A histidine on one of the target's strands marked this binding site, with the framework and a loop of the starting nanobody both resting against it. The target was a DUF2147 domain-containing protein from Maritimibacter, possibly just one domain of it. Every complex described here was modeled, so structures and binding outcomes alike are predictions, not measurements.

Target sequence: MPRPLPLHAILAVATTLCATAATADPYVIKGSCKLVVDGTTYLDMRDGTCPIWMENDGTGRFWINTDRDVYLGNYFAEVSPAGDGTAQAHWNGTPGATHAQGYLGDDLTMGAGGCWTGKRVTVCAAR

Starting nanobody: QVQLQESGGGLVQPGGSLRLSCAASGTDLSKYSNGWYRQAPGKERELVASISSRGRTYYAESVEGRFTISRDNVKNTLYLQMNSLKPEDTAMYYCRDWHTKSWGQGTQVTVSS

The two are predicted to dock like this:
Amino acid sequence: MPRPLPLHAILAVATTLCATAATADPYVIKGSCKLVVDGTTYLDMRDGTCPIWMENDGTGRFWINTDRDVYLGNYFAEVSPAGDGTAQAHWNGTPGATHAQGYLGDDLTMGAGGCWTGKRVTVCAAR
Amino acid sequence: QVQLQESGGGLVQPGGSLRLSCAASGTDLSKYSNGWYRQAPGKERELVASISSRGRTYYAESVEGRFTISRDNVKNTLYLQMNSLKPEDTAMYYCRDWHTKSWGQGTQVTVSS
């Protein structure tokens, strides 16, 4: 009986193509963004120029006001959803600092207008 | 049930080194971002270092060049190698898996001058 190419060989080729994972690459969009920390507005960019970096790994993690490459805004922040409807956030805290070491809590929930809001922080990102 | 257990803290002289470990169960650290935080008495908890699901690392300015975060995906364990320790590094150190919001109980690092 002719033996077809093993299914494992076909699966290996398909797995290899799926494993290249080009659809999982991070990407940057431009849009509007807002950052409020402890009642003070640090970002309110409404002109569609705010870079929003999307992790695109299935978690929903994103950054505002940086492209994670050549541009770091004077203030920038990230939001990391936890998978239970809440998220944590971090920001650089100091103008021109290059690392988001400032912890903003883990109580953020998604509301209207693309905003994640917690007790001390609001981070908004929209196209 | 997610559990995180930190170890490796202790008392060390300035200029010394420690390696912290965070053993995880109930979650796969390799799929998400995870980080080390520290909190000194009377201060806010701060992010010290993080590692993404893709292996990209980030450090607080105060520790960059001295601390190294790493992850062993086989052992499901997060590490923090701390070199050139300073008295201002004295704090309770916590690990966290960002996806599940879990914290460990912490491990104390004390750098005595």

Residues are numbered sequentially along each chain, not by an antibody scheme. That histidine was target H90, contacted by binder Y37, L47 and W98. Each candidate was made from the parent sequence, meaning the best design up to that point.

## Candidate 1: Y32R and Y59G

In this model, Y32R in CDR1 and Y59G in CDR2 together appeared to make the binder far better at binding the target. Binder Y32 had made no steady contact, whereas the arginine packed against target T59. Binder Y59 had hydrogen-bonded through its backbone to target H99, which the glycine only grazed.

Nearby, binder S50 and Y58 gained hydrogen bonds to target R61 and E55 respectively, while binder E64 lost its bond to target H99. Glycine's flexibility may have let CDR2 resettle, but neither substitution was tested alone. Both were carried forward.

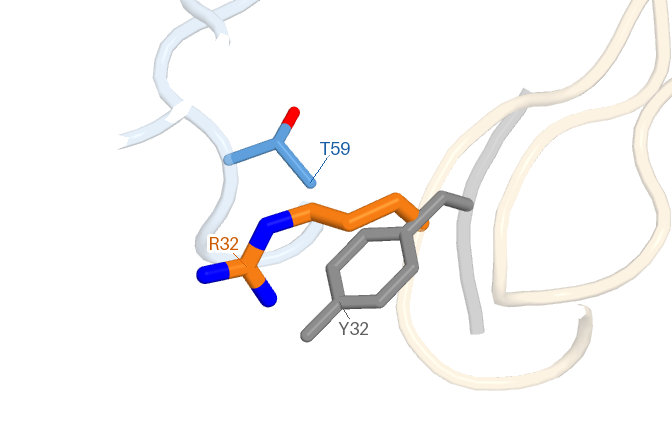
Y32R beside target T59, with the old side chain gray, the new one orange and target residues blue. Only one of the repeated predictions is pictured each time, with dashes for its possible hydrogen bonds; some don't hold up in repeat predictions, and the text doesn't count them.

## Candidate 2: R54S

Compared with the parent sequence, the binder carrying R54S showed a large loss of predicted affinity. This CDR2 arginine had packed against target D57, in an acidic loop, and serine made no steady contact. The binder shifted, and its K101 no longer packed on target A82. Serine probably lacked the reach to hold this loop.

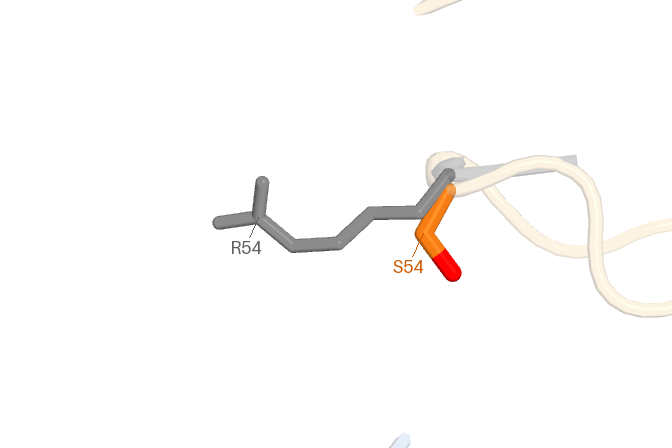
R54S, with the old binder laid onto the new pose and no target residue close enough to draw.

## Candidate 3: S50K and R54T

For S50K with R54T, both in CDR2, the computed verdict was a large loss. Binder S50 had hydrogen-bonded to target R61, and binder R54 had lain against target D57. The variant had no reliable modeled position on the target. Lysine may have been repelled by R61, and threonine may have been too short, but their effects could not be separated.

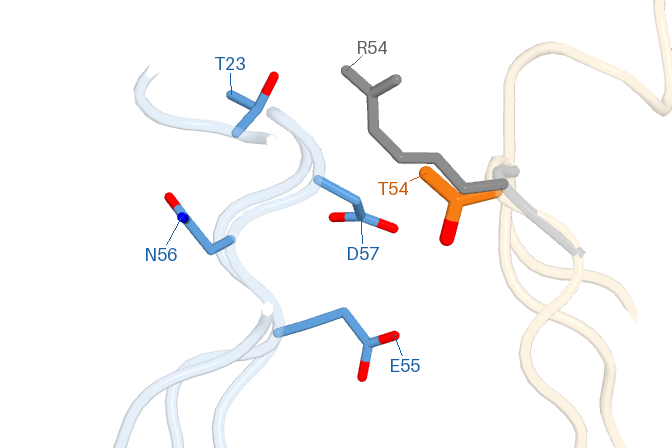
R54T laid onto the earlier design's pose, with target T23, E55, N56 and D57.

## Candidate 4: R96A

Judged against the parent sequence, the R96A variant's predicted hold on the target was far looser. In CDR3, binder R96 had hydrogen-bonded to target Q88 and Y103 and had packed against target D106, forming a salt bridge. Alanine's methyl group offers neither charge nor hydrogen bonds, which may explain why no dependable complex emerged.

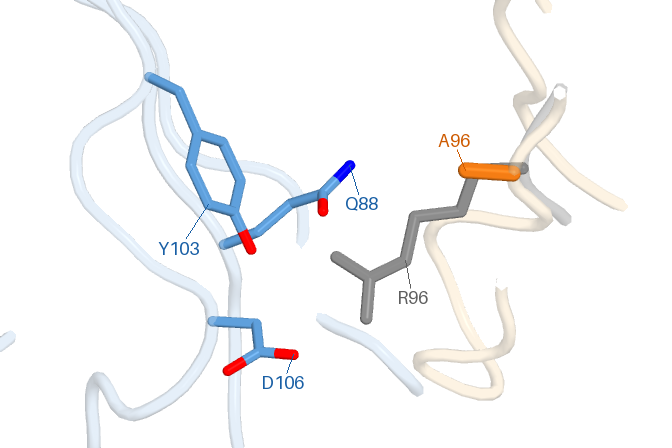
R96A with target Q88, Y103 and D106.

## Candidate 5: R96L

R96L appeared in the model to leave the binder far worse at binding, and its placement became uncertain. Leucine supplies more bulk than alanine but cannot bond to target Q88, Y103 or D106 as arginine had. Nonpolar bulk was apparently no replacement for those polar interactions.

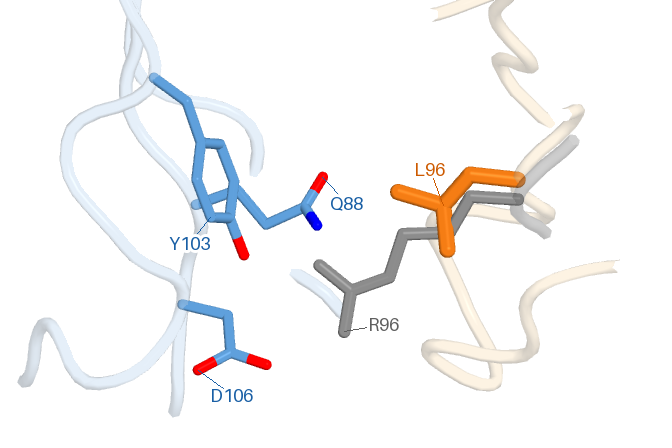
R96L with target Q88, Y103 and D106.

## Candidate 6: H99W

Relative to the parent sequence, the binder carrying H99W in CDR3 showed a gain in predicted affinity. The histidine had hydrogen-bonded to the backbone of target A82. Tryptophan instead packed across target T59, P81, A82 and G83, and its backbone bonded to that of G83. These small residues plausibly offered an accessible surface for a broad ring.

Binder R54 also moved off target D57 to pack on P26 and bond to the backbones of A24 and E55, while binder S50 and Y58 lost contacts with target R61. H99W joined the parent sequence.

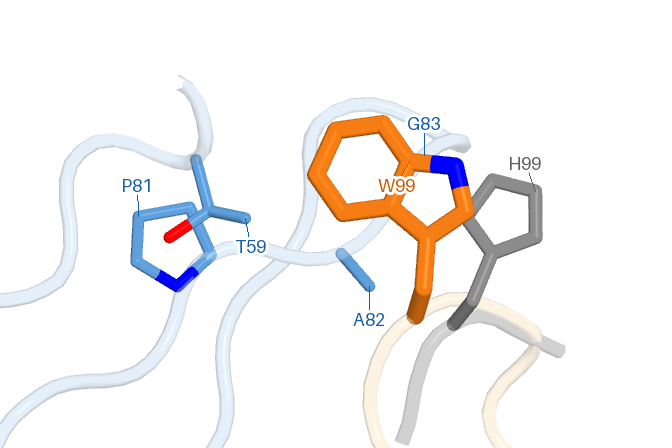
H99W with target T59, P81, A82 and G83.

## Candidate 7: R32K and Y58S

The modeled verdict on R32K in CDR1 with Y58S in CDR2 was roughly neutral. In this parent, binder R32 only brushed target T59, and lysine packed against it. Binder Y58 had packed on target W53, W63 and R68, whereas serine merely skimmed target H99. The contacts did not explain why losing that aromatic packing cost so little, though the substitutions may have offset each other. Neither was kept.

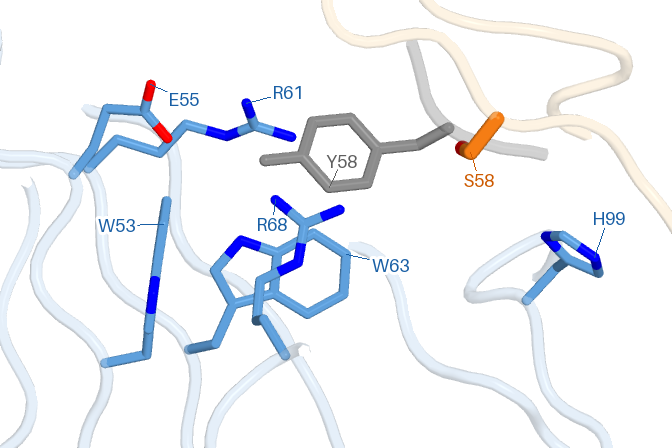
Y58S with target W53, E55, R61, W63, R68 and H99.

## Candidate 8: R54G and W99L

Set against the parent sequence, the variant with R54G and W99L had a far looser predicted hold. Binder R54 had bonded to the backbones of target A24, E55 and N56, packed on P26 and formed a salt bridge with E55. Binder W99 had covered target T59 and P81 through G83. Glycine removed one side chain and leucine shrank the other, and no trustworthy complex resulted. Either change could have been responsible.

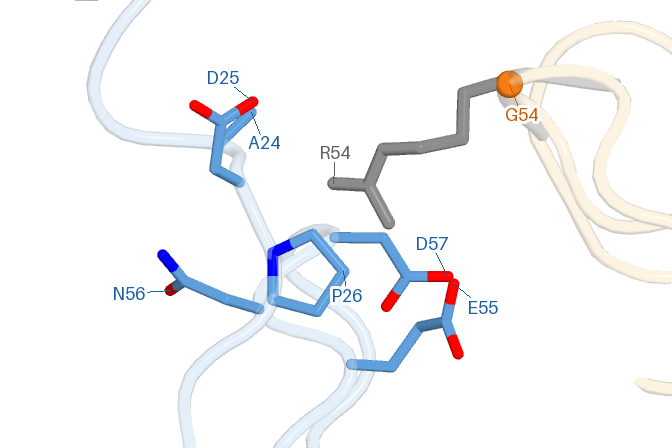
R54G laid onto the earlier design's pose, with target A24, D25, P26, E55, N56 and D57.

## Candidate 9: R96E

In this model, R96E appeared to make the nanobody a far poorer binder, with no well-defined position on the target. Arginine had paired with target D106 and bonded to Q88 and Y103. Glutamate would put a negative charge beside D106, probably adding repulsion to the loss already seen with uncharged replacements.

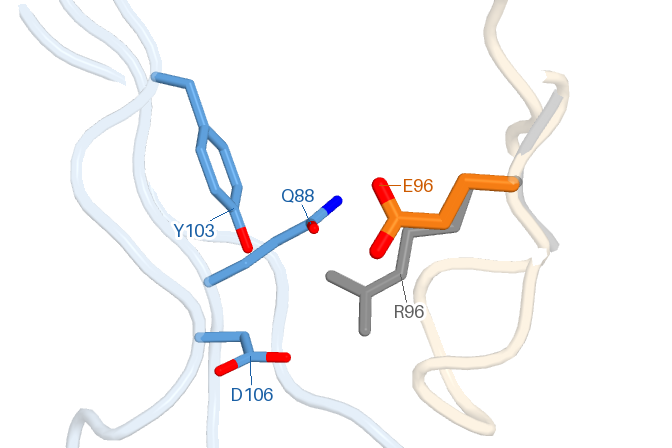
R96E laid onto the earlier design's pose, with target Q88, Y103 and D106.

## Candidate 10: R54K

Next to the parent sequence, the binder carrying R54K showed a large drop in computed affinity and could not be placed reliably. Lysine kept the positive charge that had paired with target E55, so charge alone seemed insufficient. Arginine's flat guanidinium group can donate hydrogen bonds in several directions, which probably suited the backbone of target A24, E55 and N56.

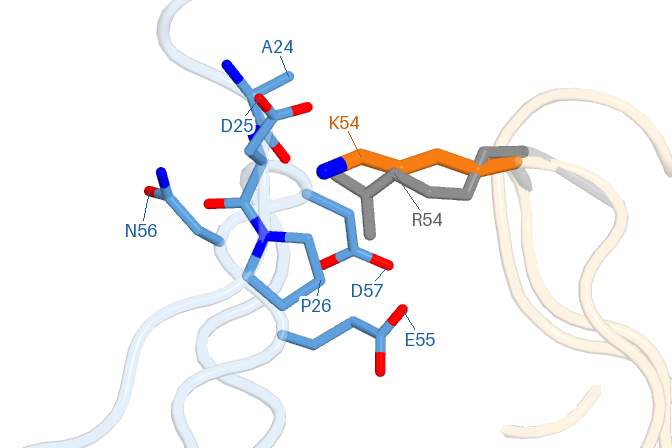
R54K laid onto the earlier design's pose, with target A24, D25, P26, E55, N56 and D57.

## Candidate 11: R96I

For R96I, the predicted verdict was a large loss, again without a credible complex. Branched, nonpolar isoleucine could not reproduce the salt bridge to target D106 or the bonds to Q88 and Y103. Together with alanine, leucine and glutamate, it suggested that this position needed a long, positive hydrogen-bond donor.

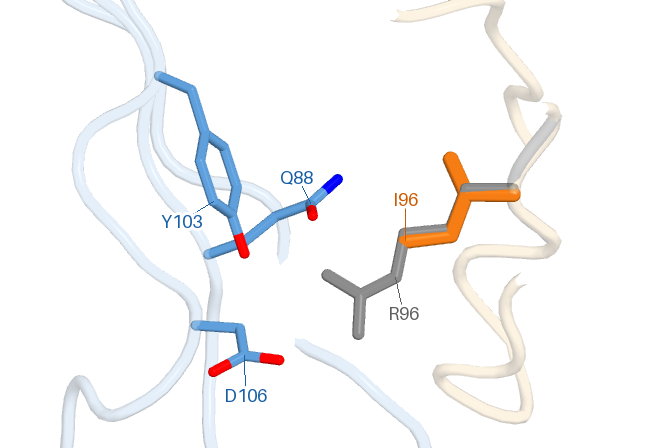
R96I laid onto the earlier design's pose, with target Q88, Y103 and D106.

## Candidate 12: S33H and R56N

Judged against the parent sequence, the variant with S33H in CDR1 and R56N in CDR2 had a looser modeled hold. Binder S33 had hydrogen-bonded to target R61. Histidine kept that bond, added bonds to target D57 and T59, and packed on E55, T59 and R61. However, binder R56 had formed a salt bridge with target D69 and bonded to the backbone of R68, while asparagine hardly reached R68.

Elsewhere, binder Y58, A60 and E61 gained contacts, and binder Y37 lost its bond to target Q88. The lost salt bridge may have outweighed the additions, though the pair left that unproven.

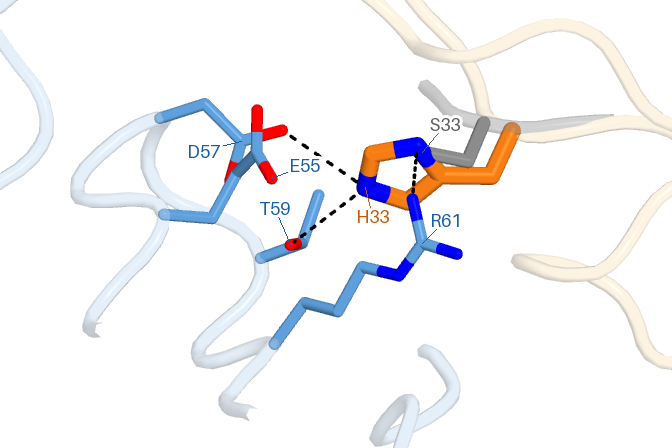
S33H with target E55, D57, T59 and R61.

## Candidate 13: R56S

On its own, R56S appeared to leave the binder far worse at binding in this model, with no settled placement. Serine is uncharged and probably too short to reach target D69 or the backbone of R68. This supported the inference that losing the arginine had also hurt the previous candidate.

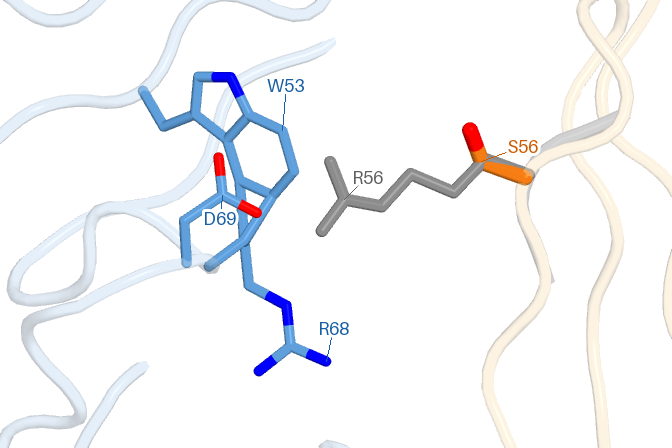
R56S laid onto the earlier design's pose, with target W53, R68 and D69.

## Candidate 14: W98F

In comparison to the parent sequence, the binder carrying W98F in CDR3 gained predicted affinity. Tryptophan had packed on target R61, S80, Q88 and H90, while phenylalanine packed only on Q88. In the framework, binder E46 gained packing on target Q101, and binder L47 gained packing and a backbone hydrogen bond with target H99. Binder R54 lost its salt bridge to target E55.

The smaller ring may have let the framework settle closer, a reminder that a residue's own contacts tell only part of the story. W98F was carried forward.

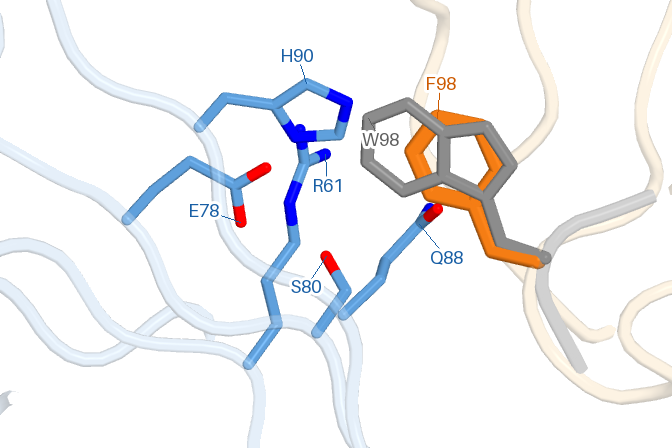
W98F with target R61, E78, S80, Q88 and H90.

## Candidate 15: R32L and F98I

The computed verdict on R32L with F98I was a large loss. At binder position 32, leucine kept arginine's packing on target T59 and added A82. At position 98, isoleucine kept phenylalanine's packing on target Q88 and added S80 and A82. Binder W103 also gained packing on target Y103.

However, binder W99 lost its packing on target T59 and P81, and binder R54 lost a hydrogen bond to target T23. The new side chains may have crowded the tryptophan near A82, but neither could be blamed individually.

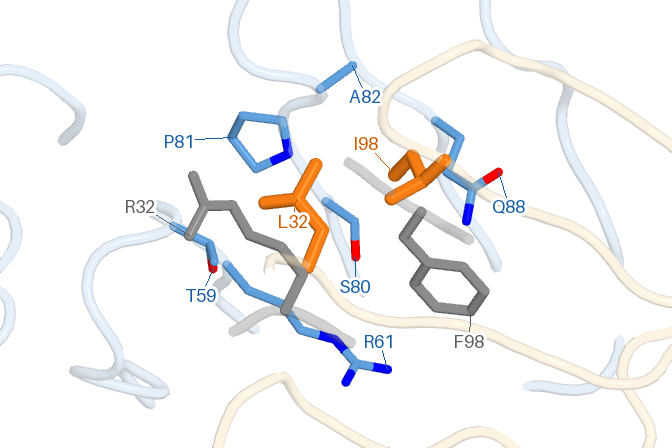
F98I and R32L with target T59, R61, S80, P81, A82 and Q88.

## Candidate 16: K31T

Beside the parent sequence, the K31T variant's predicted hold was neither firmer nor looser. Both lysine and threonine at this CDR1 position only grazed target T59, so the side chain probably mattered little. Binder R54 lost its bond to target T23 without evident cost. The substitution was not kept.

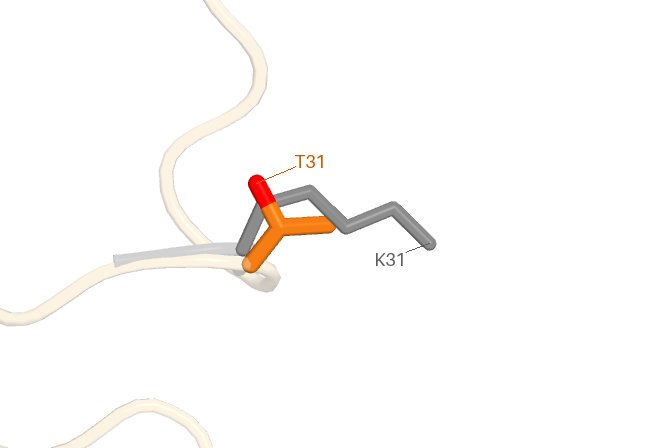
K31T, with no target residue close enough to draw.

## The resulting design

The best design was candidate 14, carrying Y32R, Y59G, W98F and H99W. Its modeled interface was well defined, and it was predicted to bind far better than the starting nanobody.

Final nanobody: QVQLQESGGGLVQPGGSLRLSCAASGTDLSKRSNGWYRQAPGKERELVASISSRGRTYGAESVEGRFTISRDNVKNTLYLQMNSLKPEDTAMYYCRDFWTKSWGQGTQVTVSS

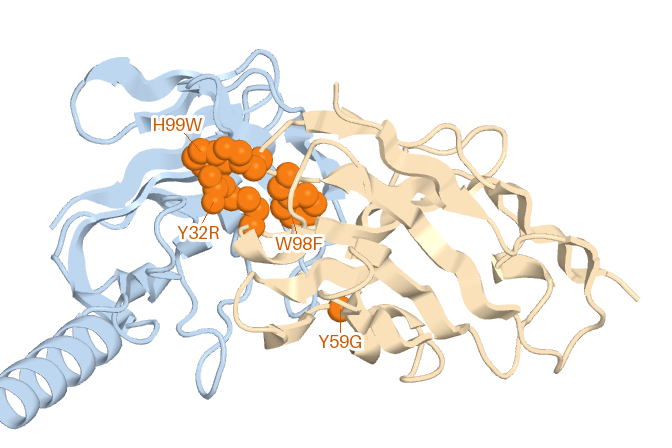
The whole final complex, with the target pale blue, the binder pale orange and side chains that differ from the start as orange spheres.

## What this target wanted from a binder

The predictions favored arginine at three binder positions: R96 against target D106, Q88 and Y103; R54 against the loop backbone at target A24 and N56; and R56 against target D69. They also favored a broad tryptophan at position 99, over target T59 and P81 through G83, and phenylalanine over tryptophan at position 98, beside target Q88. R32 and G59 were supported only as a pair. Binder Y37 and L47 lay against target H90 in both the starting and final models, but were never varied.

The predictions argued against shortening those three arginines, reversing the charge at 96, using lysine at 54, or combining leucine at 32 with isoleucine at 98. Position 31 tolerated threonine, as did position 58 serine when paired with R32K. Extra contacts did not help the predicted binding when they came with the loss of the arginine at 56 or of some of the tryptophan's packing at 99.